A tryptophan, the only one in the binding site, sits among aliphatic, aromatic and charged side chains on the target, a DUF1492 domain-containing protein from Clostridium. All structures and binding effects described here are computed predictions, not measurements.

Target sequence: MSRIGKEVKRLVEEDLENYPLWLINTELPGLGSATDWTKVYTKISSPGSYIEGIVVRDEEIKRKVEIITGVLMFLNPLQKQLVEEWYFRDMKCRDQILKELMISEGTFYRERNKALKKFIIALGY

Starting minibinder: MEEAERALEEQQEILKKIFREGIERYERIKEAEGKEAGERWFKRFVGKHYIQVAAYAEARHAVEFLRELLRRRQ

Backbone model:
Amino acid sequence: MSRIGKEVKRLVEEDLENYPLWLINTELPGLGSATDWTKVYTKISSPGSYIEGIVVRDEEIKRKVEIITGVLMFLNPLQKQLVEEWYFRDMKCRDQILKELMISEGTFYRERNKALKKFIIALGY
Amino acid sequence: MEEAERALEEQQEILKKIFREGIERYERIKEAEGKEAGERWFKRFVGKHYIQVAAYAEARHAVEFLRELLRRRQ
């Protein structure tokens, strides 16, 4: 198992954490609002990357949504459940996930990394 | 094929109603309790309900895949 680079891991994990909101936005058009509910999940922590001149295009978000949706369909059931529990729900409790999925701590990290590698390849990182 | 596409449109409208109501609730909480409270509530709401949208997306992908296969036979 090759290691995933720290920066690449950060990028793919950020995409996965944003996926639920991006999915709603792309699959349910016309939800319209005067408020910016579409930005609730933005979690950019790098100081330089918060500059207003950095624009993420809607086409790129749509592309990422389609890619992540597709990869989820090819994950085995354990990997899919792990990604859903860890990244898509905003309540990360490893011990509860271990109990619900009936897996060891070692299995959790190994399967998460296997899933991340598939997303990294598909997203082009 | 036309029946599957109509069923998808009907499911999409149901989901839109759910999220429209959720967004309205988010805005009321934000107005009454502040932006941070609204965002925390909305994240929990999305985490609770996105799975139905994901199931819809999977069904839509399956229908589109079949439509493309039928086109390629022509």
């Amino acid at each position: 198992m090759s290691r995933i680079g720290k920066e690449v891991k950060r990028l793919v994990e950020e995409d996965l954490e944003n996926y639920p909101l991006w999915l709603i936005n792309t699959e349910l058009p016309g939800l319209g609002s005067a408020t910016d509910w579409t930005k609730v999940y933005t979690k950019i922590s790098s100081p330089g990357s918060y500059i207003e001149g950095i624009v993420v295009r809607d086409e790129e978000i749509k592309r990422k949504v389609e890619i992540i949706t597709g990869v989820l369909m090819f994950l085995n059931p354990l990997q899919k459940q792990l990604v859903e529990e860890w990244y898509f729900r905003d309540m990360k409790c490893r011990d509860q996930i271990l109990k619900e999925l009936m897996i060891s701590e070692g299995t959790f990290y190994r399967e998460r990394n296997k899933a991340l590698k598939k997303f990294i390849i598909a997203l082009g990182y | 094929m036309e029946e599957a596409e109509r069923a998808l449109e009907e499911q999409q409208e149901i989901l839109k109603k759910i999220f429209r109501e959720g967004i309205e609730r988010y805005e009321r909480i934000k107005e009454a309790e502040g932006k941070e409270a609204g965002e925390r509530w909305f994240k929990r709401f999305v985490g609770k309900h996105y799975i139905q949208v994901a199931a819809y997306a999977e069904a839509r992908h399956a229908v589109e895949f079949l439509r493309e296969l039928l086109r390629r036979r022509q």

The binder meets the target with two helices. Each trial makes substitutions in the binder and is compared with the baseline, the best design so far. Substitutions carry forward only when the baseline changes.

Q: What does p.Lys30His + p.Lys43Leu do?

A: The ranking barely moves. Binder position 30, in the first helix, makes no lasting contact either way. In the second helix, Leu43 keeps lysine's contact with target Val40 but loses the packing and backbone hydrogen bond with target Tyr41, which seem dispensable here.

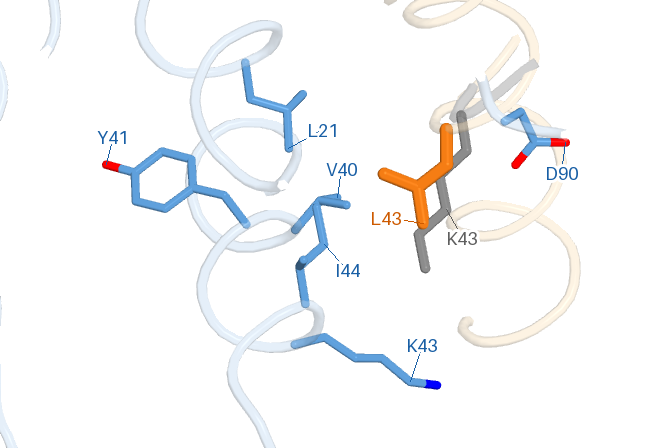
p.Lys43Leu near target Val40 and Tyr41, with the old side chain gray, the new one orange and target residues blue. Dashes in these pictures mark polar contacts in a single prediction; the text follows the consensus of the predictions, so the two can differ.

Q: How does p.Lys30Arg + p.Arg60Met fare?

A: It ranks about level. Arg30 also stays clear of the target. Uncharged Met60 gives up the salt bridge to target Glu27, suggesting that this pairing contributes little.

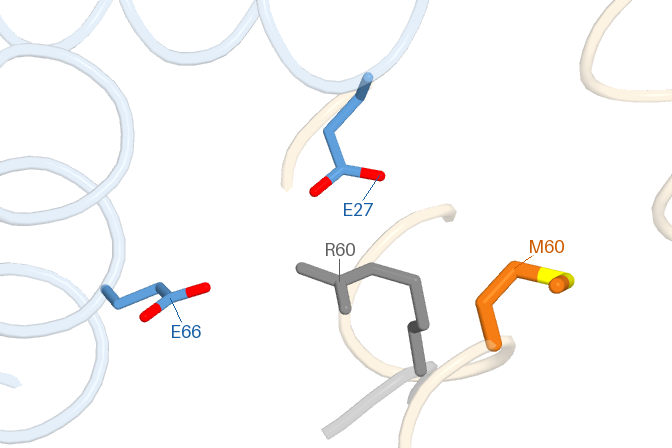
p.Arg60Met with target Glu27 and Glu66.

Q: What follows from p.Leu15Arg + p.Lys43Ile?

A: The design ranks far worse, with no reliable binding arrangement. Binder Leu15 normally rests on target Leu28, and binder Lys43 on target Val40 and Tyr41. A charge beside leucine is a plausible problem, but either substitution could be responsible.

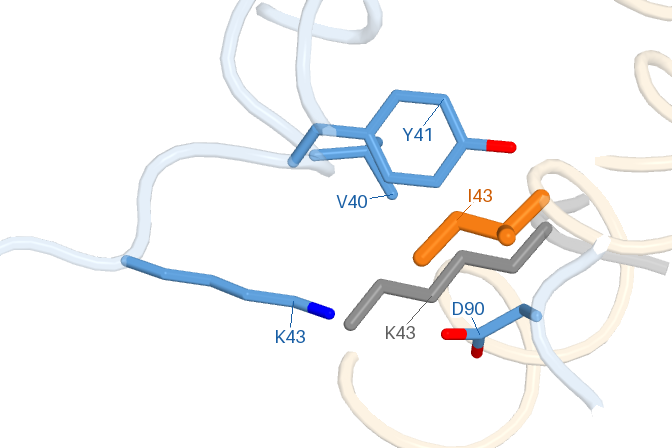
p.Lys43Ile laid onto the baseline pose, near target Val40 and Tyr41.

Q: What about p.Ala57Phe + p.Glu58Ile?

A: The modelled interaction gets stronger, and this becomes the baseline. Binder Ala57 touches only target Glu27, whereas phenylalanine also reaches target Val65, Glu66 and Thr69. Ile58 trades a salt bridge to target Lys80 for packing against target Thr69 and Met73. Covering this partly nonpolar surface probably helps, though the credit cannot be divided.

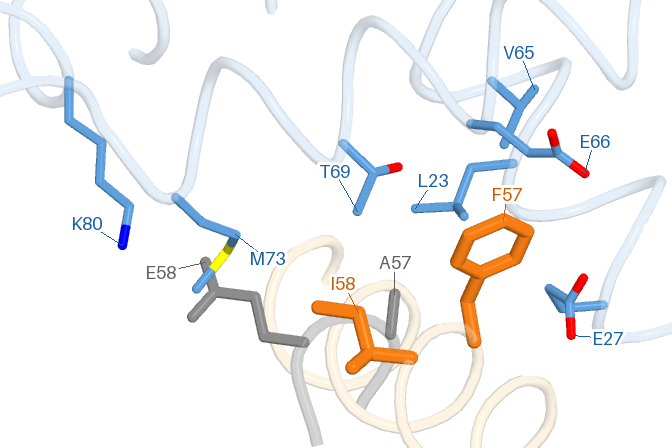
p.Ala57Phe + p.Glu58Ile with target Glu27, Val65, Glu66, Thr69, Met73 and Lys80.

Q: How does p.Ala54Pro + p.Phe57Met compare?

A: It ranks worse. Met57 keeps phenylalanine's partners, and Pro54 sits closer to target Leu23 and Thr69 than alanine does. However, binder Tyr50, Val53 and Ile58 each lose some packing. Proline may distort the helix, or flexible methionine may fit less well than a ring.

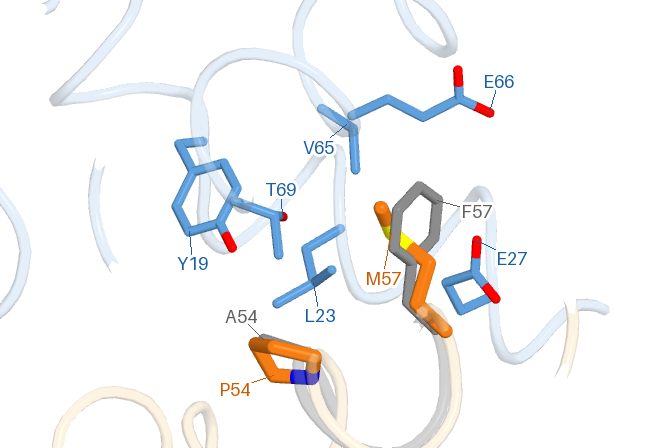
p.Ala54Pro + p.Phe57Met with target Leu23, Glu27, Val65 and Thr69.

Q: What is the effect of p.Arg20Ile + p.Phe42Met?

A: The predicted interaction is much the same. Binder position 20 exchanges a hydrogen bond to the backbone of target Gly30 for nonpolar contact with target Leu31. Met42 loses target Tyr41 but still covers target Trp37 and Val40, so a ring appears optional there.

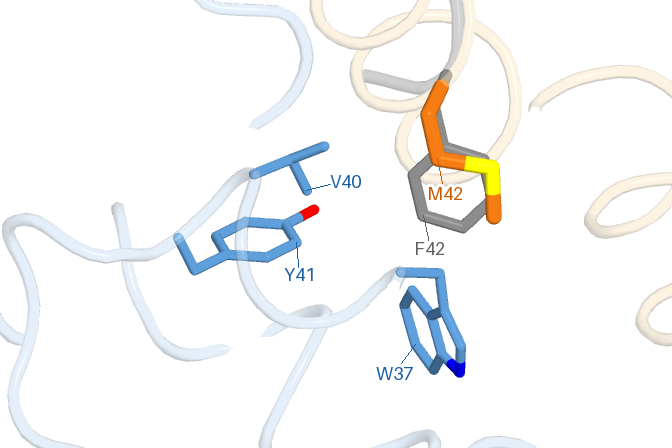
p.Phe42Met with target Trp37, Val40 and Tyr41.

Q: What happens with p.Tyr50Ala + p.Ala54Asn?

A: The modelled interaction gets much weaker. Binder Tyr50 nestles among target Tyr19, Leu23, Leu72, Glu84 and Phe88, hydrogen bonding to the glutamate; alanine reaches only target Pro20. Asn54 adds a hydrogen bond to target Tyr19. Emptying the tyrosine's pocket is the likelier cause, though it is not isolated.

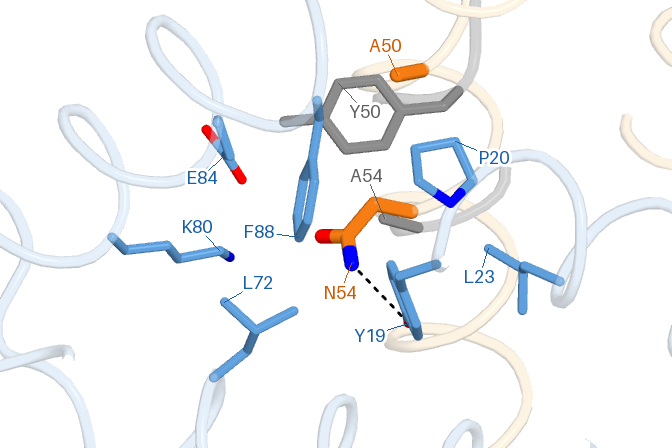
p.Tyr50Ala + p.Ala54Asn with target Tyr19, Pro20, Leu23, Glu84 and Phe88, the old binder laid onto the new pose.

Q: Where does p.Phe19Gly + p.His61Tyr rank?

A: Far worse, and its placement is uncertain. Baseline His61 has no stable target partner, while binder Phe19 covers target Ile24, Leu28 and Leu31. Glycine removes that hydrophobic cover and favors helices poorly, making it the main suspect.

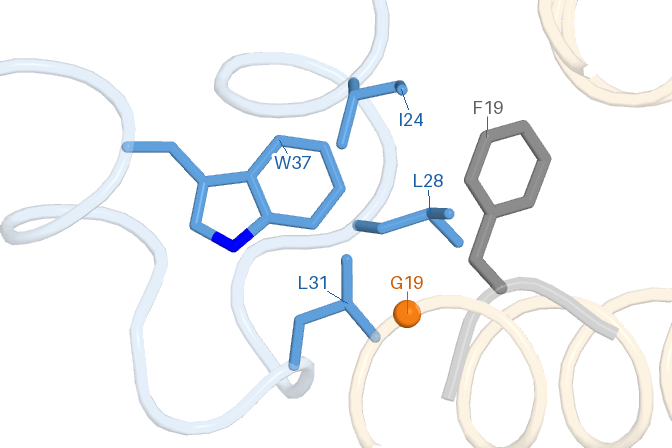
p.Phe19Gly with target Ile24, Leu28 and Leu31.

Q: And p.Phe19Leu + p.Arg44Lys?

A: This ranks far worse. Leu19 touches the same target residues as phenylalanine, and Lys44 no longer holds a positive charge near target Arg89. Binder Ile23, Lys43 and Tyr50 lose some packing, but the contacts do not explain so large a drop.

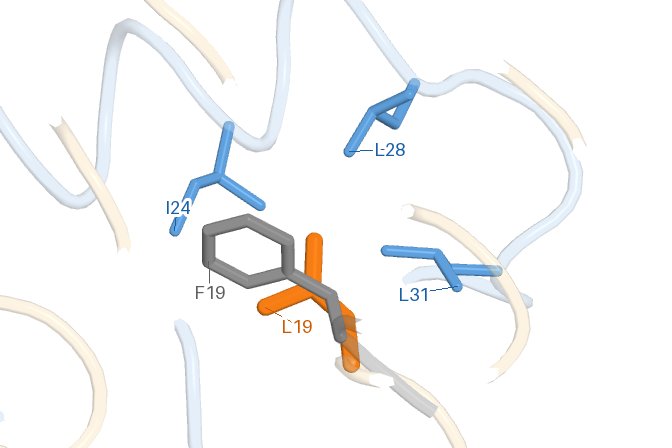
p.Phe19Leu with target Ile24, Leu28 and Leu31.

Q: What does p.Phe19Ile + p.Phe65Tyr change?

A: Very little in the ranking. Ile19 keeps target Ile24 and Leu31 while losing Leu28, and binder position 65 remains out of contact. Position 19 can apparently do without a ring, so lost aromaticity alone cannot explain the leucine result.

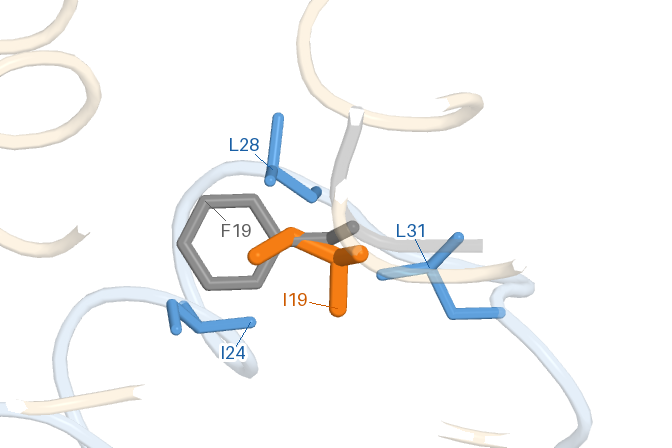
p.Phe19Ile with target Ile24, Leu28 and Leu31.

Q: How does p.Glu39Asn + p.Phe57His perform?

A: About as well as the baseline. Asn39 stays against target Val40 but loses a salt bridge to target Lys43. His57 leaves target Val65 and Glu66, keeps Thr69, gains Leu23 and hydrogen bonds to Glu27. That polar bond may offset the lost packing.

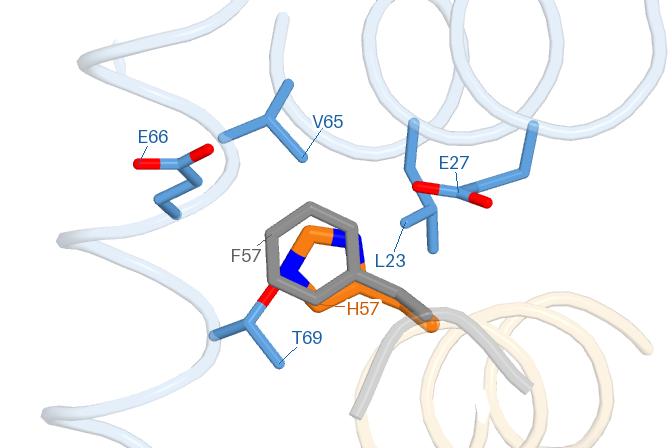
p.Phe57His with target Leu23, Glu27, Val65, Glu66 and Thr69.

Q: What comes of p.Lys16Phe + p.Tyr26Phe?

A: The ranking holds steady. Phe16 lies along target Leu28, Pro29 and Leu31 as lysine does, without the hydrogen bond to the proline's backbone. Phe26 retains target Trp37 and Val40. Both positions seem to work mainly through nonpolar surface.

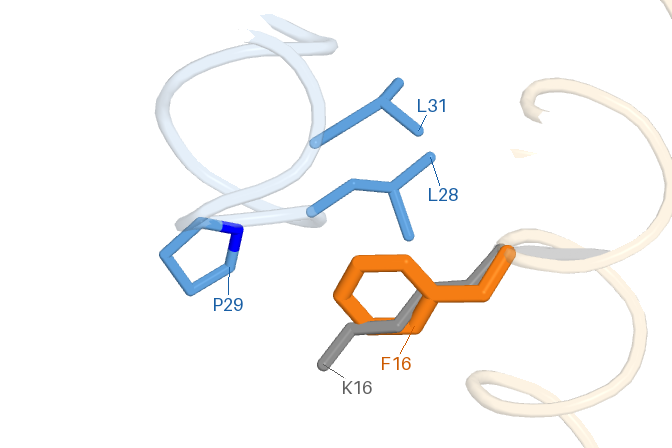
p.Lys16Phe with target Leu28, Pro29 and Leu31.

Q: What results from p.Ile51Pro + p.His61Lys?

A: The modelled interaction is essentially unchanged. Binder Ile51 only grazes target Lys80, and proline makes no lasting contact. Lys61, replacing an unengaged histidine, just brushes target Glu66. Both positions appear peripheral.

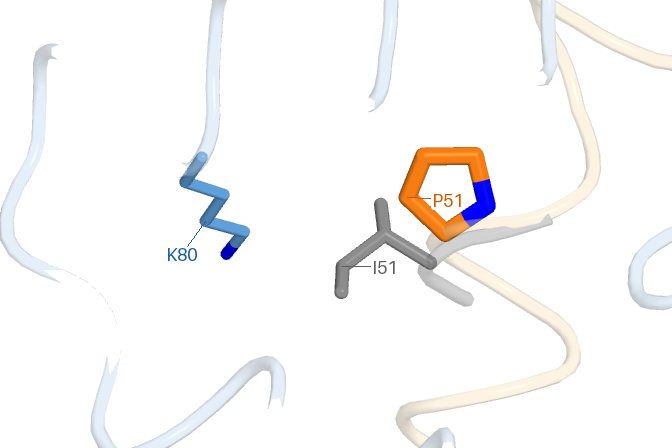
p.Ile51Pro with target Lys80.

Q: How is p.Tyr26Trp + p.Lys43Tyr ranked?

A: Roughly even with the baseline. Trp26 keeps target Val40 but loses Trp37. Baseline Lys43 touches target Val40 and Arg89 and forms a salt bridge with Asp90, whereas tyrosine only skims target Val40 and Tyr41. That bridge seems unnecessary in this design.

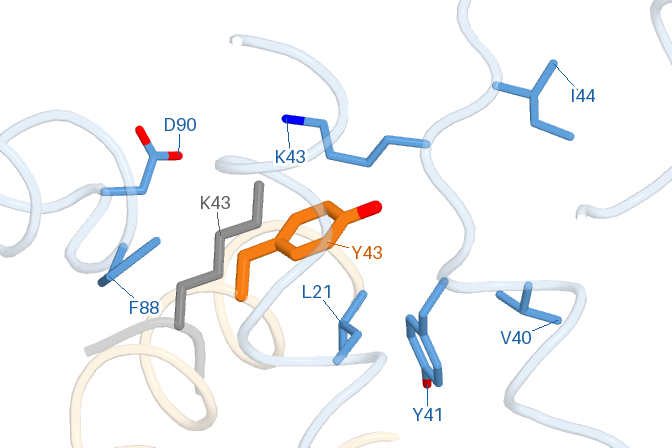
p.Lys43Tyr with target Val40, Tyr41 and Asp90.

Q: What happens after p.Phe42Ile + p.Val53Phe?

A: The predicted interaction gets much weaker. Ile42 loses hold of target Trp37, Val40 and Tyr41. Replacing valine with Phe53 keeps target Leu23 and Leu28 and swaps Glu27 for Ile24, while binder Leu15 and Lys16 slip off target Leu28. The bulky ring may crowd the first helix aside, although Ile42 could share the blame.

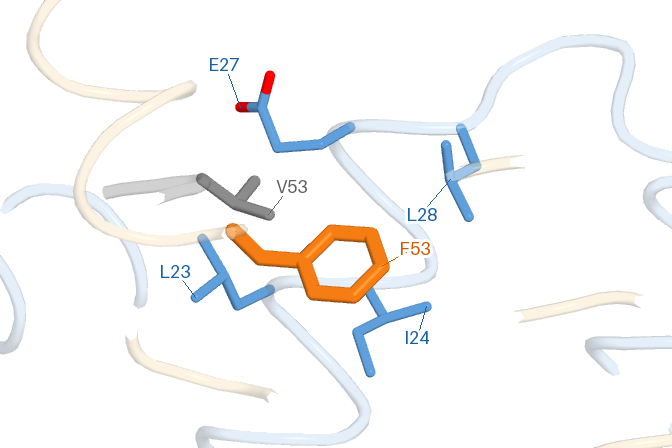
p.Val53Phe with target Leu23, Ile24, Glu27 and Leu28.

Q: How does p.Gln12Trp + p.Tyr50Asn turn out?

A: It ranks far worse and yields no trustworthy arrangement. Tryptophan replaces a glutamine that hydrogen bonds to the backbone of target Glu27. Asparagine is probably too short and polar for the pocket binder Tyr50 fills, consistent with the alanine result, though neither was tested alone.

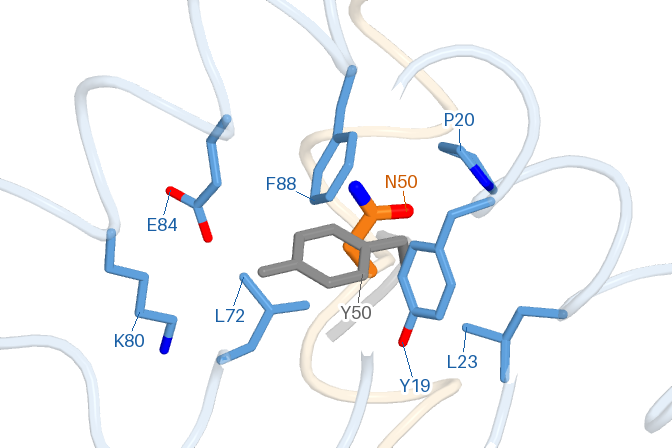
p.Tyr50Asn laid onto the baseline pose, with target Tyr19, Leu23, Leu72, Glu84 and Phe88.

Q: What does p.Arg44Asp + p.Ile51Pro do?

A: The design ranks better and becomes the baseline. Binder Arg44 places like charge beside target Arg89; aspartate instead forms a salt bridge with it and hydrogen bonds to the backbone of target Asp90. Pro51 again has no lasting contact and was part of a neutral pair earlier, so the charge reversal probably drives the gain.

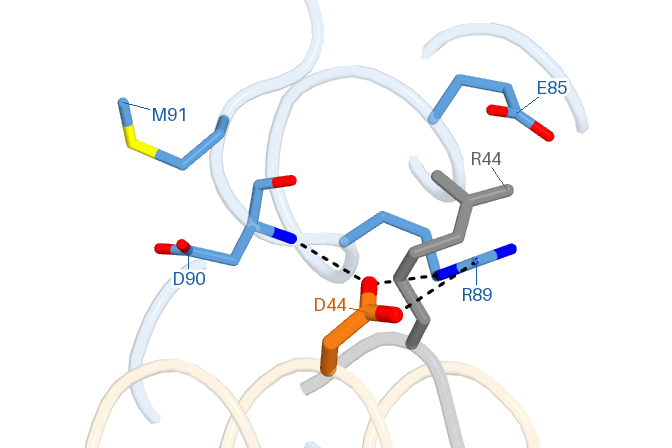
p.Arg44Asp with target Arg89 and Asp90.

Q: What about p.Arg20Lys + p.Lys43Phe?

A: The modelled interaction gets much weaker. Lys20 loses arginine's slight contact with target Gly30 and Leu31, and Phe43 loses lysine's contacts with target Tyr41 and Asp90. The binder shifts, breaking its Asp44 bridge to target Arg89. Since leucine and tyrosine were tolerated at 43 earlier, the harm may depend on the new surroundings.

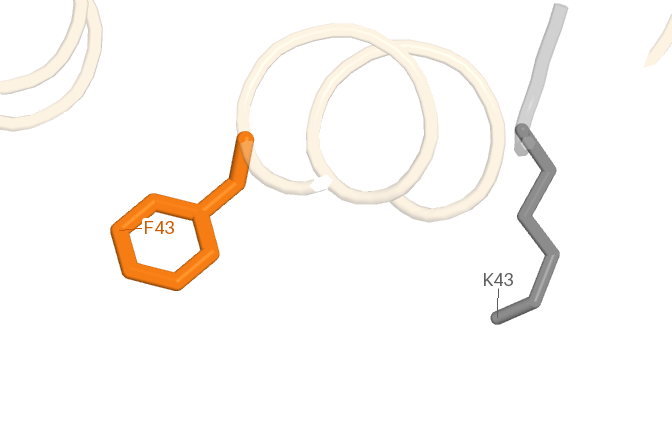
p.Lys43Phe, the old binder laid onto the new pose, with no target residue close enough to draw.

Q: How does p.Leu15Met + p.Lys16Arg compare?

A: It ranks about the same. Met15 preserves the hydrophobic contact with target Leu28. Arg16 packs less broadly than lysine but retains target Leu31 and the hydrogen bond to the backbone of target Pro29, which apparently suffices.

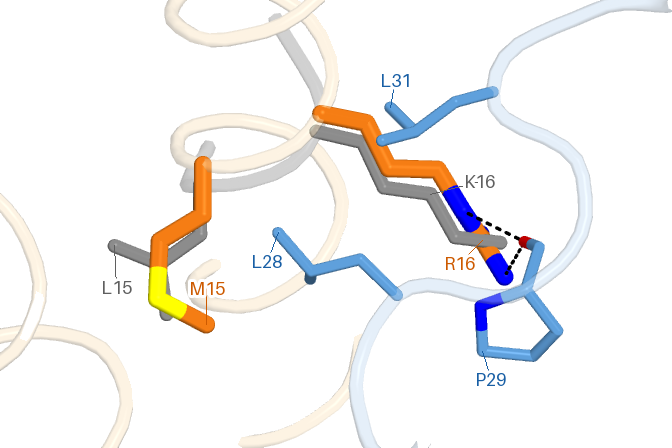
p.Leu15Met + p.Lys16Arg with target Leu28, Pro29 and Leu31.

The best design overall carries p.Arg44Asp + p.Ile51Pro + p.Ala57Phe + p.Glu58Ile. It ranks far better than the start, with a confidently predicted interface.

Final sequence: MEEAERALEEQQEILKKIFREGIERYERIKEAEGKEAGERWFKDFVGKHYPQVAAYFIARHAVEFLRELLRRRQ

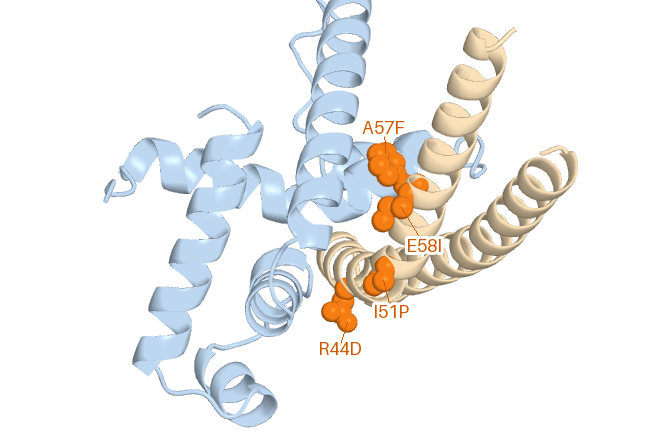
The final complex, target pale blue and binder pale orange, with side chains that differ from the start as orange spheres.

The predictions favor a hydrophobic interface with matched charge at its edge. On the binder's first helix, they favor leucine or methionine at 15 and phenylalanine or isoleucine at 19, against the target's Ile24, Leu28 and Leu31 patch. On the second, they favor phenylalanine or methionine at 42 against target Trp37, tyrosine at 50 beside target Glu84 and Phe88, and compact valine at 53. A ring at 57 with isoleucine at 58 suits the surface around target Thr69, and aspartate at 44 complements target Arg89.

Judging from paired substitutions, the changes to avoid are shrinking binder Tyr50, glycine or leucine at 19, arginine at 15, bulk at 53, proline or asparagine at 54, isoleucine at 42, and isoleucine or phenylalanine at 43.